The target was the sigma-70 subunit of RNA polymerase from Bacteria, a family of proteins that direct the polymerase to promoters; the sequence used may cover only one domain. The binder was a 66-residue minibinder. Single mutations were tried one after another, each made in the best design found up to that point, here called the baseline. No laboratory measurements entered this work: structures and binding effects alike are computational predictions.

Target sequence: MNDSYLIKRFQNGEKEAFDELVNKHYQETCNLFIRLSGNRMDANDLCQETFIRVYRYIKKFKFESKFSTWLYRIAINVFKSYHRKLKIRKVFSFEEQAELAIVKDEENPREIDPELWNAINTLPNKQKMIITLRIFQELPFKDVSAILNISENSAKVNYHHAIKNLRKKVQD

Starting design: SRRERRRRVIAEAREAFEELQAARGEDPSSGKVSQESFVAVTKRLKAEEGFTSMDVLSVGISFDIQ

Predicted starting complex, target first:
């Protein structure tokens, strides 16, 4: 409900309310992108793009869902665009497959366990997103399904398939 | 090593699951874990034993989470 007050204040012309809303949600949104991308610098860019889109569309927020669900939907769409651009860039930059330098921290799964991180990245995008939201963001399936705009049963089924695929890849 | 860490993490999680399952009347010997038990145990282990989210995923892979 705190988010609803900030959004209503902003919609009523109090510009400082948006800065408060961003400050409240920025770190967790950035954490999401670190967990999805494995790259802190890219995560910063994705987070900034996300809040630019939030600013653009927040006056149209209908209060029909939690703000955090609506925010994460925007973030997921920003990540899908980033992922698509990365694939295109690799096609045009044939020598850019050099090992990436990664800043270690507990929020970066690539740094914590590169082998398991690589296994996660072999998953279809939906399964990767479900693992990230369920395990790394610690969201219940109700929230995961709302963010990804799928049924709760579909989220559970895709989670099961993701776990089964990961189990096969790390069993030995 | 990472394999050694995974073994330690899984062993510690198994002990915690068995304790919780016994308290709830669940079968601790099957390797099957309810979603409720998984969430409760991994939340505790992150807070108290420094488990990472990757450790939590390793647990989720190793146990049959219902």
């Amino acid at each position: 409900m705190n988010d609803s007050y900030l959004i209503k204040r902003f919609q009523n012309g109090e510009k400082e309310a948006f800065d408060e809303l961003v400050n409240k949600h920025y770190q967790e949104t950035c954490n999401l992108f670190i967990r999805l991308s494995g790259n802190r610098m890219d995560a910063n860019d994705l987070c900034q793009e996300t809040f630019i889109r939030v600013y653009r569309y927040i006056k149209k927020f209908k209060f029909e869902s939690k703000f955090s669900t609506w925010l994460y939907r925007i973030a997921i769409n920003v990540f899908k665009s980033y992922h698509r651009k990365l694939k295109i860039r690799k096609v045009f930059s044939f020598e850019e497959q050099a090992e990436l330098a990664i800043v270690k921290d507990e929020e970066n799964p690539r740094e914590i366990d590169p082998e398991l991180w690589n296994a996660i990245n072999t998953l279809p995008n939906k399964q990767k997103m479900i693992i990230t939201l369920r395990i790394f963001q610690e969201l219940p399936f109700k929230d995961v399904s709302a963010i990804l705009n799928i049924s709760e049963n579909s989220a559970k089924v895709n989670y099961h398939h993701a776990i089964k695929n990961l189990r096969k890849k790390v069993q030995d | 090593s990472r394999r050694e860490r995974r073994r330690r993490v899984i062993a510690e999680a198994r002990e915690a699951f068995e304790e919780l399952q016994a308290a709830r009347g669940e079968d601790p010997s099957s390797g099957k874990v309810s979603q409720e038990s998984f969430v409760a145990v991994t939340k505790r282990l992150k807070a108290e034993e420094g488990f990472t989210s990757m450790d939590v995923l390793s647990v989720g892979i190793s146990f049959d989470i219902q």

The starting design was modelled as a helical protein that met the target with three helices and the loops near them. At one edge, R2 and R6 of binder helix 1 lay beside the target's acidic D113 and E115: R6 formed salt bridges with both, while the side chain of R2 packed on D113 and hydrogen-bonded to the backbone of I112. Helix 2 supplied Q35, hydrogen-bonded to target R134; F38, packed on target I135; and K46, in a salt bridge with target E138. Helix 3 carried most of the hydrophobic contact. Its M54, V56, L57 and I61 faced a largely greasy surface that included target L116, I120, I131, I135, F136, L166 and V170. S53 packed on F136 at the start of the same helix, and T52, in the loop just before it, packed on I112. At the far end, I61 and F63 each made a backbone hydrogen bond to target R167.

Round 1 introduced S53G — effect: predicted to be neutral for binding. The baseline therefore remained the starting design. S53, on helix 3, had packed on target F136; G53, with no side chain, made only faint contact with F136 and I135. Elsewhere, binder K46 gained packing on target E138. The serine side chain is small, so its contact with F136 was probably worth little in the model.

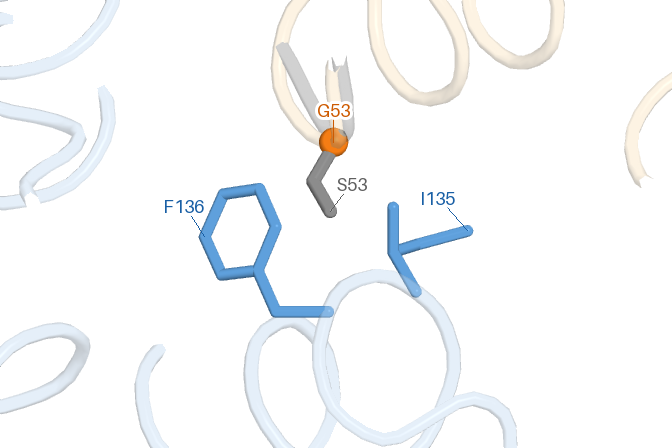
Close-up of S53G, with the old side chain in gray, the new one in orange and target residues I135 and F136 in blue. Dashes in these pictures mark polar contacts in a single prediction; only those that persist from model to model count as bonds in the text.

The entry for round 2, F63V, lists its predicted effect on binding as unfavorable, and the mutation was not kept. F63 sits in the loop after helix 3, where its backbone hydrogen-bonded to target R167. V63 kept that same bond, as a backbone contact can survive a change of side chain. Valine is smaller than phenylalanine and lacks the aromatic ring, but no listed contact of the ring was lost, so the contacts do not explain the poorer result.

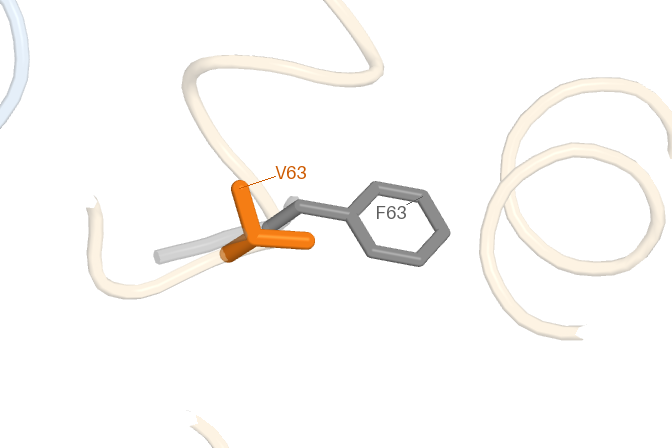
Close-up of F63V on the binder, where no target residue is near enough to be drawn.

In round 3, the predicted binding of the Q35A variant underperformed the baseline, which stayed as it was. Q35, on helix 2, had hydrogen-bonded to target R134. Alanine has no polar group in its side chain, and A35 only grazed that arginine. Binder I61 also lost its packing on target V170, some distance away. The likeliest reason for the decline is the missing polar partner for R134, though the change at I61 may have contributed.

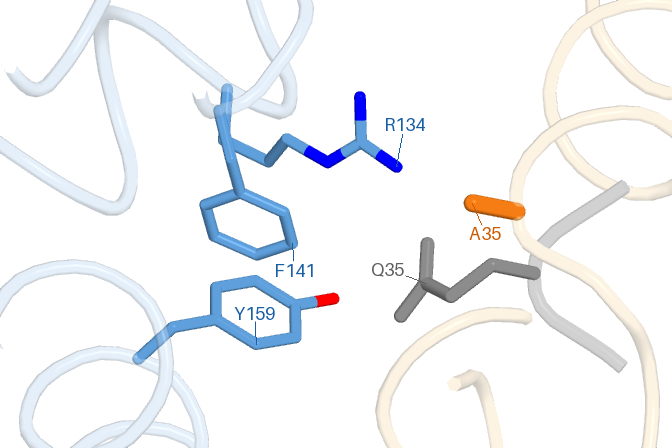
Close-up of Q35A, with target residues R134, F141 and Y159.

Round 4 tested R3K, which, basically, was predicted to push binding nowhere; the baseline was unchanged. R3 lies near the start of helix 1 and had only a marginal contact with target D172. K3 had the same marginal contact. Both side chains are long and positively charged, so either should suit the neighborhood of an acidic residue about equally well, which fits the flat result.

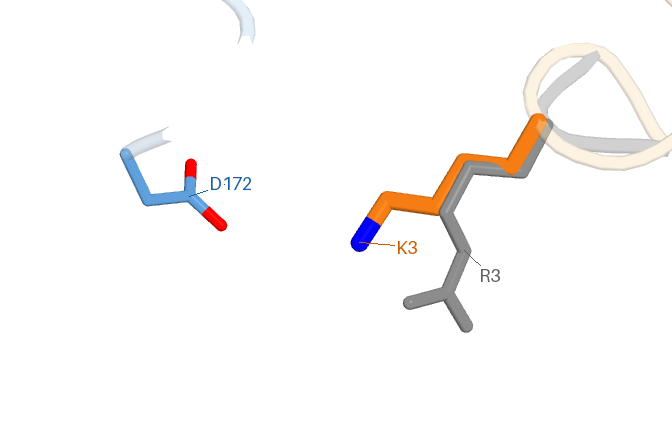
Close-up of R3K beside target residue D172.

Round 5 substituted G60A; standing against the baseline: predicted to outperform it. The mutation was carried forward. G60, late in helix 3, had come only lightly against target I163 and R167. A60 touched both just as lightly and added slight contacts with I135 and Y159. The gain may reflect the small nonpolar methyl group that alanine brings to a partly hydrophobic spot, but the contacts were faint and support that reading only weakly.

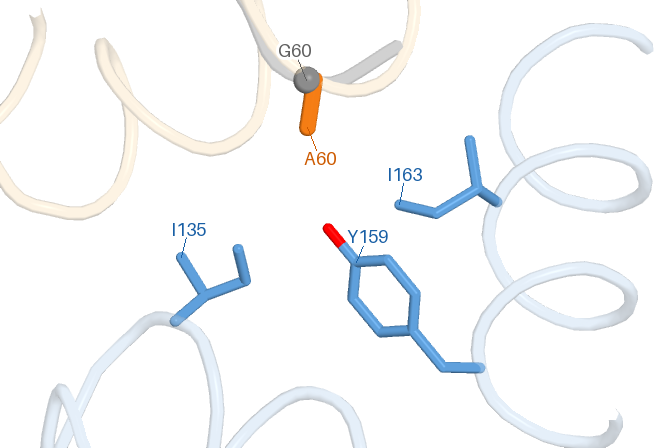
Close-up of G60A, with target residues I135, Y159 and I163.

Round 6 tested L57F on the baseline that now held A60 — effect: predicted to be unfavorable for binding. The leucine was retained. L57, in the middle of helix 3, packed on target L116, I120, I131, I135 and L166. F57 kept all of these and added F136. Further off, binder R3 packed on D172, R7 formed a salt bridge with D172, and Q35 packed on R134. Against those gains, M54 lost its packing on W117 and I120, and V56 lost I135. The bulkier ring probably fitted at the expense of its hydrophobic neighbors.

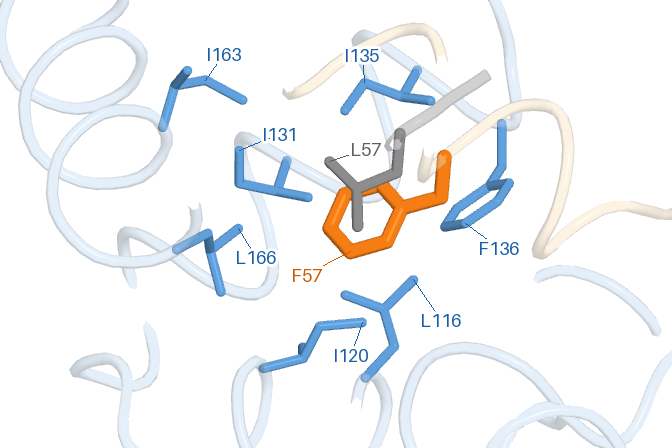
Close-up of L57F, with target residues L116, I120, I131, I135, F136, I163 and L166.

The entry for round 7, K43R, lists its predicted effect on binding as null, so K43 stayed in the baseline. K43 lies on helix 2 and had no steady contact with the target. R43 formed a salt bridge with target E138, an acidic residue that binder K46 could already engage. The charges are well matched, yet the new bridge brought no predicted gain; perhaps it added little where a positive side chain was already at hand.

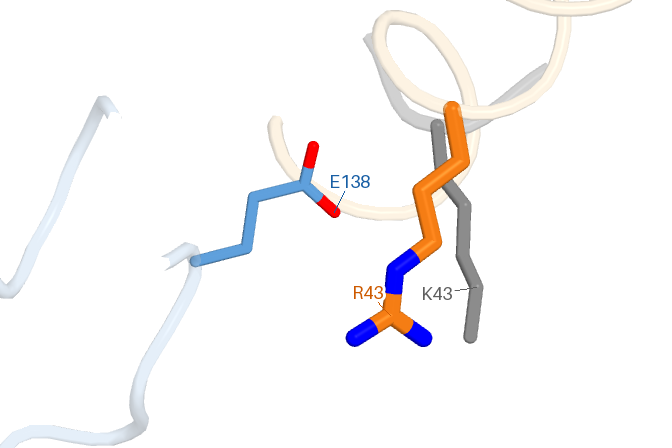
Close-up of K43R beside target residue E138, in the design carrying A60.

In round 8, the predicted binding of the A60E variant underperformed the baseline, and alanine was kept at the position. A60 had made only light contacts with target I135, Y159, I163 and R167. E60 did much more locally: it hydrogen-bonded to Y159, packed on Y159 and I163, and its backbone hydrogen-bonded to R167. S53 also gained a hydrogen bond to the backbone of I135, packing on that residue and a hydrogen bond to E138. In exchange, R2 lost its packing on D113, Q35 its hydrogen bond to R134, and F38 its packing on I135. A large charged side chain probably suits this partly nonpolar spot less well than a small one.

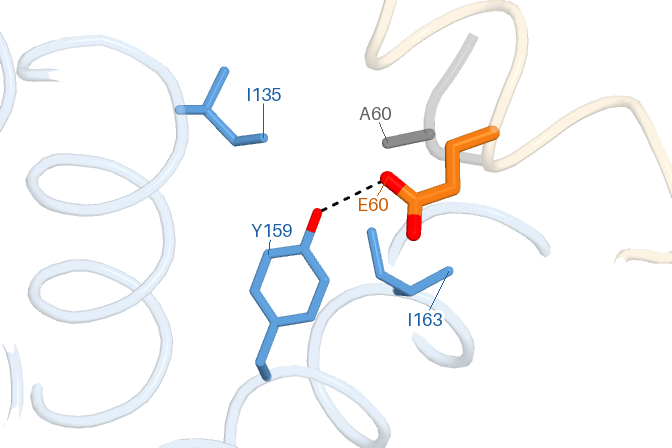
Close-up of A60E, with target residues I135, Y159 and I163.

Round 9 made I61Q, which, basically, was predicted to push binding sharply downward; the baseline kept its isoleucine. I61, near the end of helix 3, packed on target L166, R167 and V170, and its backbone hydrogen-bonded to R167. With Q61 the model could not place the binder reliably, so there are no new contacts to interpret. Glutamine is polar where isoleucine is hydrophobic, and the loss of greasy contact with L166 and V170 is a reasonable suspect.

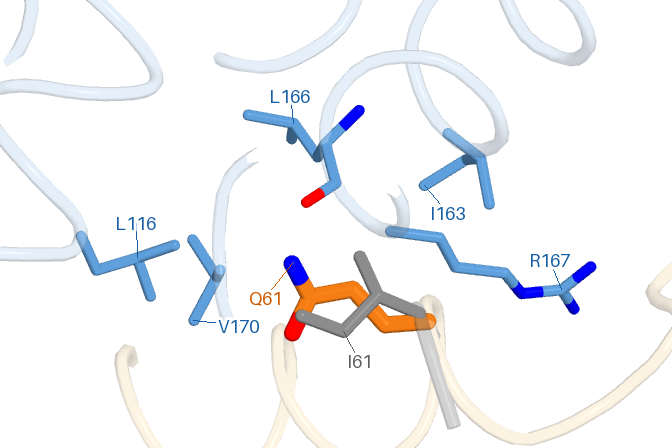
Close-up of I61Q, with target residues L116, I163, L166, R167 and V170.

Round 10 substituted F38Y; standing against the baseline: predicted to underperform it. Phenylalanine was kept. F38, on helix 2, packed its aromatic ring on target I135. Y38 still has a ring but also a polar hydroxyl group, and its contact with I135 shrank to a light touch. The added polarity probably sat poorly against a hydrophobic isoleucine.

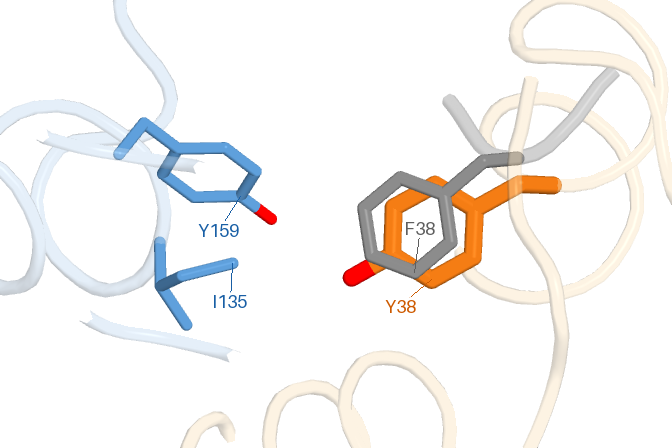
Close-up of F38Y, with target residues I135 and Y159.

Round 11 returned to position 61 with I61R — effect: predicted to be strongly unfavorable for binding. Isoleucine again stayed in the baseline. The side chain being replaced packed on target L166, R167 and V170. As with glutamine, the model found no dependable placement for the arginine variant. Arginine is larger than isoleucine and positively charged, and R167 on the target is positive too, so lost hydrophobic contact and charge repulsion are both possible causes.

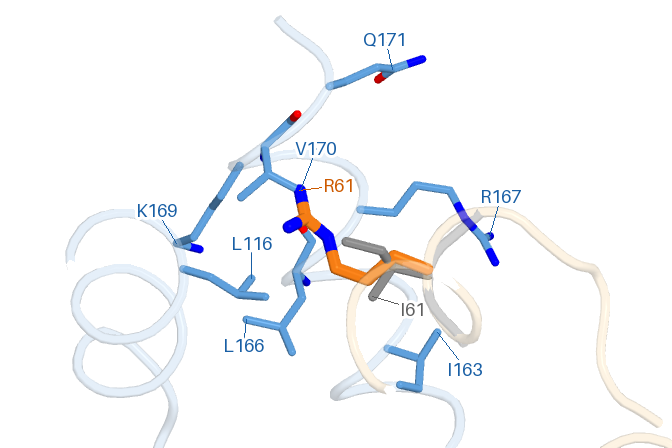
Close-up of I61R laid onto the earlier design's pose, with target residues L116, I163, L166, R167, K169, V170 and Q171.

The entry for round 12, T52V, lists its predicted effect on binding as null, and the baseline did not change. T52, in the loop before helix 3, packed on target I112. V52 kept that contact and also packed on E107, while binder R5 gained packing on I112. Valine is close to threonine in size but nonpolar, which suits I112; even so, the extra contacts did not translate into a predicted gain.

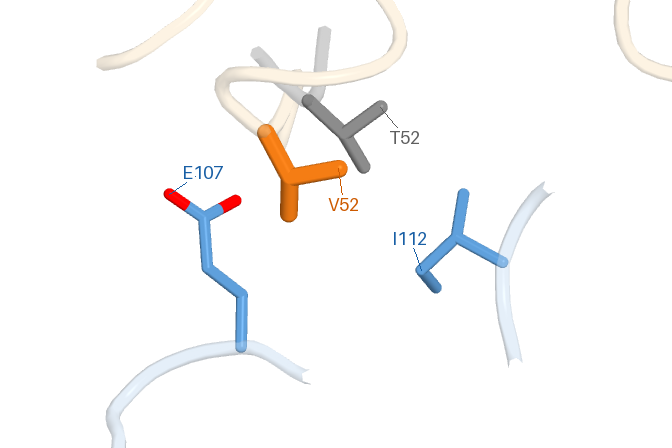
Close-up of T52V, with target residues E107 and I112.

In round 13, the predicted binding of the S53D variant outperformed the baseline, and D53 was carried forward alongside A60. S53 had packed on target F136. D53 packed on F136 and L116 and formed a salt bridge with target R35. The whole pose shifted as well: R2 gained a salt bridge with E115, R6 packed on V170, and Q35 packed on R134, while R2 lost both its hydrogen bond to the backbone of I112 and its packing on D113, and M54 lost P109. The pairing of a negative aspartate with a positive arginine is a plausible source of the gain, though the shift prevents assigning it to that bridge alone.

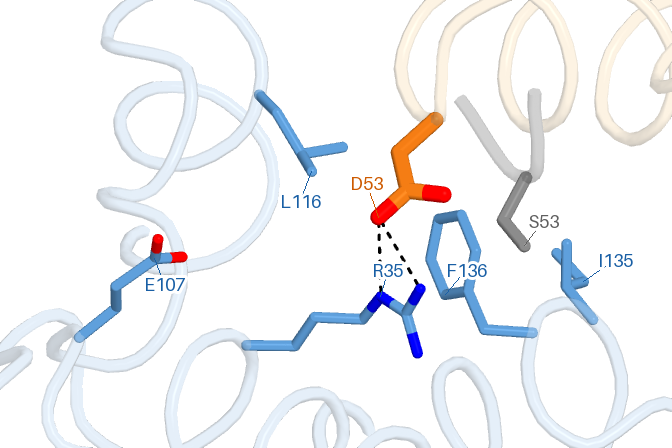
Close-up of S53D, with target residues R35, E107, L116, I135 and F136.

Round 14 tested V39A, which, basically, was predicted to push binding nowhere; valine stayed in the baseline. V39, on helix 2, packed on target E138. A39 did the same despite its smaller side chain. Since the contact persisted, the bulk lost from valine probably mattered little here.

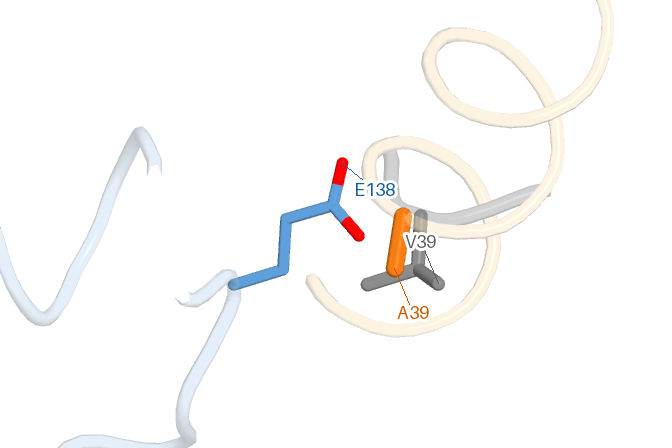
Close-up of V39A beside target residue E138.

Round 15 substituted K43R again, now in the baseline with A60 and D53; standing against that baseline: predicted to outperform it. R43 was carried forward. K43 had still made no steady contact with the target, whereas R43 packed on E138 and formed a salt bridge with it. R2 also gained packing on E115, while T42 lost a hydrogen bond to E138 and K46 lost its salt bridge there. Opposite charges suit the new pairing, but the same bridge had appeared in round 7 without benefit. The surrounding design had changed since then, and the contacts do not show why the outcome differed.

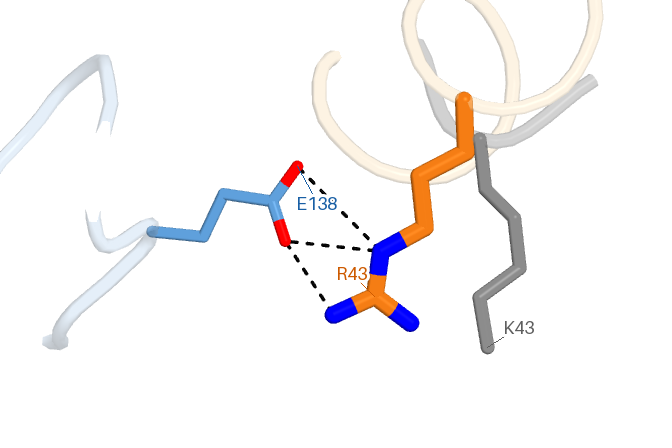
Close-up of K43R beside target residue E138, in the design carrying A60 and D53.

Round 16 tested A22R — effect: predicted to be neutral for binding. The baseline kept alanine. Position 22 is on helix 1, and neither A22 nor R22 had a steady contact with the target. The mutation put a long, positively charged side chain in place of a small nonpolar one, but at a site apparently too remote from the interface for the difference to register.

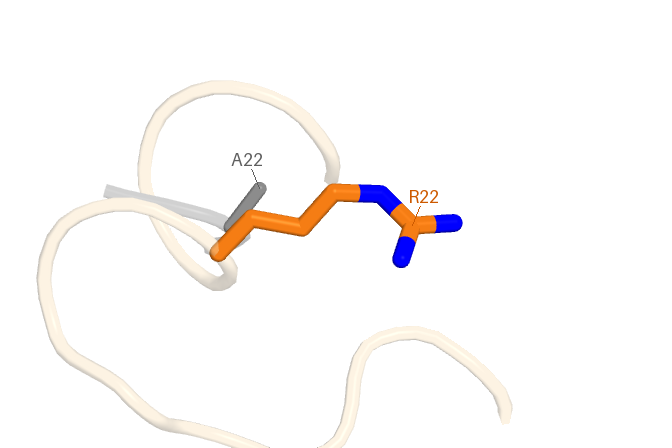
Close-up of A22R on the binder, where no target residue is near enough to be drawn.

The entry for round 17, S34P, lists its predicted effect on binding as null, and serine was retained. S34 is in the loop leading into helix 2, directly before the Q35 that engages target R134. Neither S34 nor P34 had a steady contact of its own, and no other contact was seen to change. With nothing altered at the interface, an even result is unsurprising.

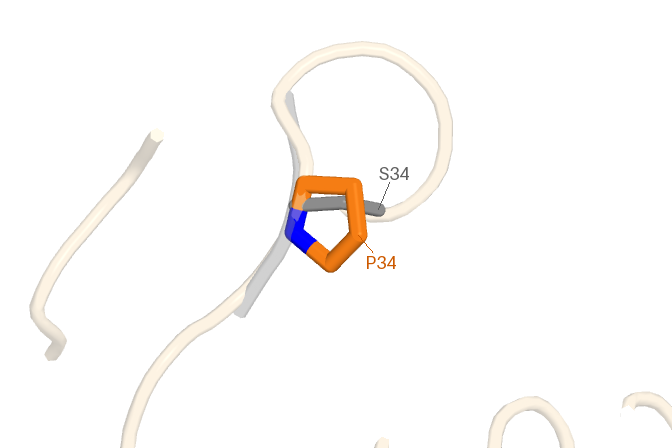
Close-up of S34P on the binder, where no target residue is near enough to be drawn.

In round 18, the predicted binding of the M54D variant underperformed the baseline, so methionine stayed. M54, on helix 3, packed on target E115, L116 and V170. D54 lost that packing and instead hydrogen-bonded through its side chain to the backbone of D113. R2 gained a hydrogen bond to the backbone of I112 and packing on P114, and R6 a salt bridge with D113, while R2 lost E115 and D53 lost L116. A short, charged side chain probably could not replace the hydrophobic contact that methionine made with L116 and V170.

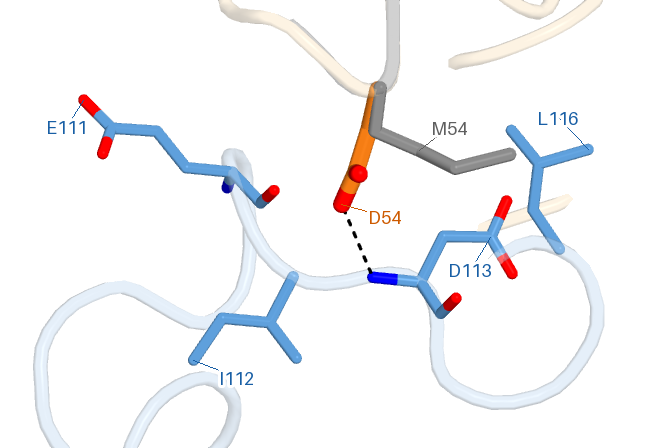
Close-up of M54D, with the old binder laid onto the new pose and target residues E111, I112, D113 and L116.

Round 19 tested E12A, which, basically, was predicted to push binding nowhere; the baseline was left intact. E12 lies on helix 1 and had no steady contact with the target, and neither did A12. The mutation removed a negative charge, but away from the interface that loss seems to have carried little weight.

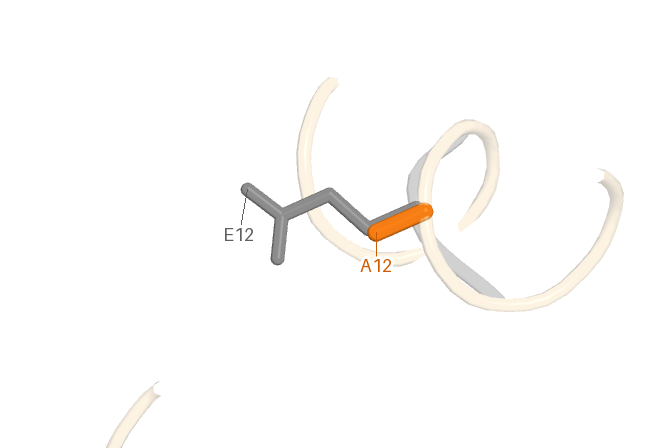
Close-up of E12A on the binder, where no target residue is near enough to be drawn.

The best design overall was thus the one reached in round 15, carrying G60A, S53D and K43R. It was predicted to bind far better than the starting design, and its modelled interface was confident.

Final design: SRRERRRRVIAEAREAFEELQAARGEDPSSGKVSQESFVAVTRRLKAEEGFTDMDVLSVAISFDIQ

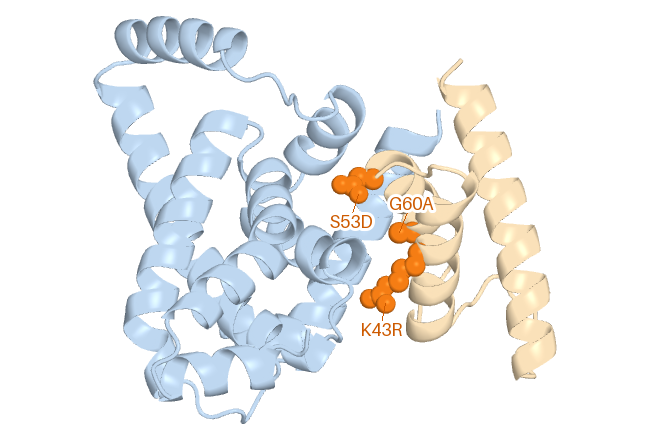
The whole final complex, with the target in pale blue, the binder in pale orange, and the side chains that differ from the start as orange spheres.

Taken together, the predictions favor a binder whose third helix presents a hydrophobic face to this target. Position 61 was the most sensitive of those tested: isoleucine packed on target L166, R167 and V170, and both glutamine and arginine were strongly disfavored. Position 54 favored methionine over aspartate, beside L116 and V170. Position 57 favored leucine over the bulkier phenylalanine, so hydrophobic character alone is not enough; size matters too. Position 60 favored something small, with alanine ahead of both glycine and glutamate. On helix 2, position 38 favored the plain ring of phenylalanine against I135 over tyrosine's hydroxylated one.

Around that greasy core, the predictions favor polar and charged side chains matched to their partners. Glutamine at position 35 served target R134 better than alanine did. Aspartate at position 53 could pair with target R35, and it did better than serine, whereas glycine merely equaled serine; the accompanying shift in pose leaves the bridge's own share uncertain. Arginine at position 43 could reach target E138, but it helped only in the later design, so its value seems to depend on context. R2 and R6 lay near the acidic D113 and E115, a sensible place for positive charge, although neither was mutated and their importance remains untested.

What the predictions advise against is placing polar or charged groups at positions 54 and 61, enlarging positions 57 or 60 as tried here, and trimming F63 to valine, for reasons the contacts leave open. Positions 3, 12, 22, 34, 39 and 52 tolerated the single changes tried, which makes them candidates for adjusting other properties of the binder, with the caution that each was tested in only one version of the design. New contacts are also a poor guide by themselves: F57 and E60 both gained some and were still predicted to bind less well.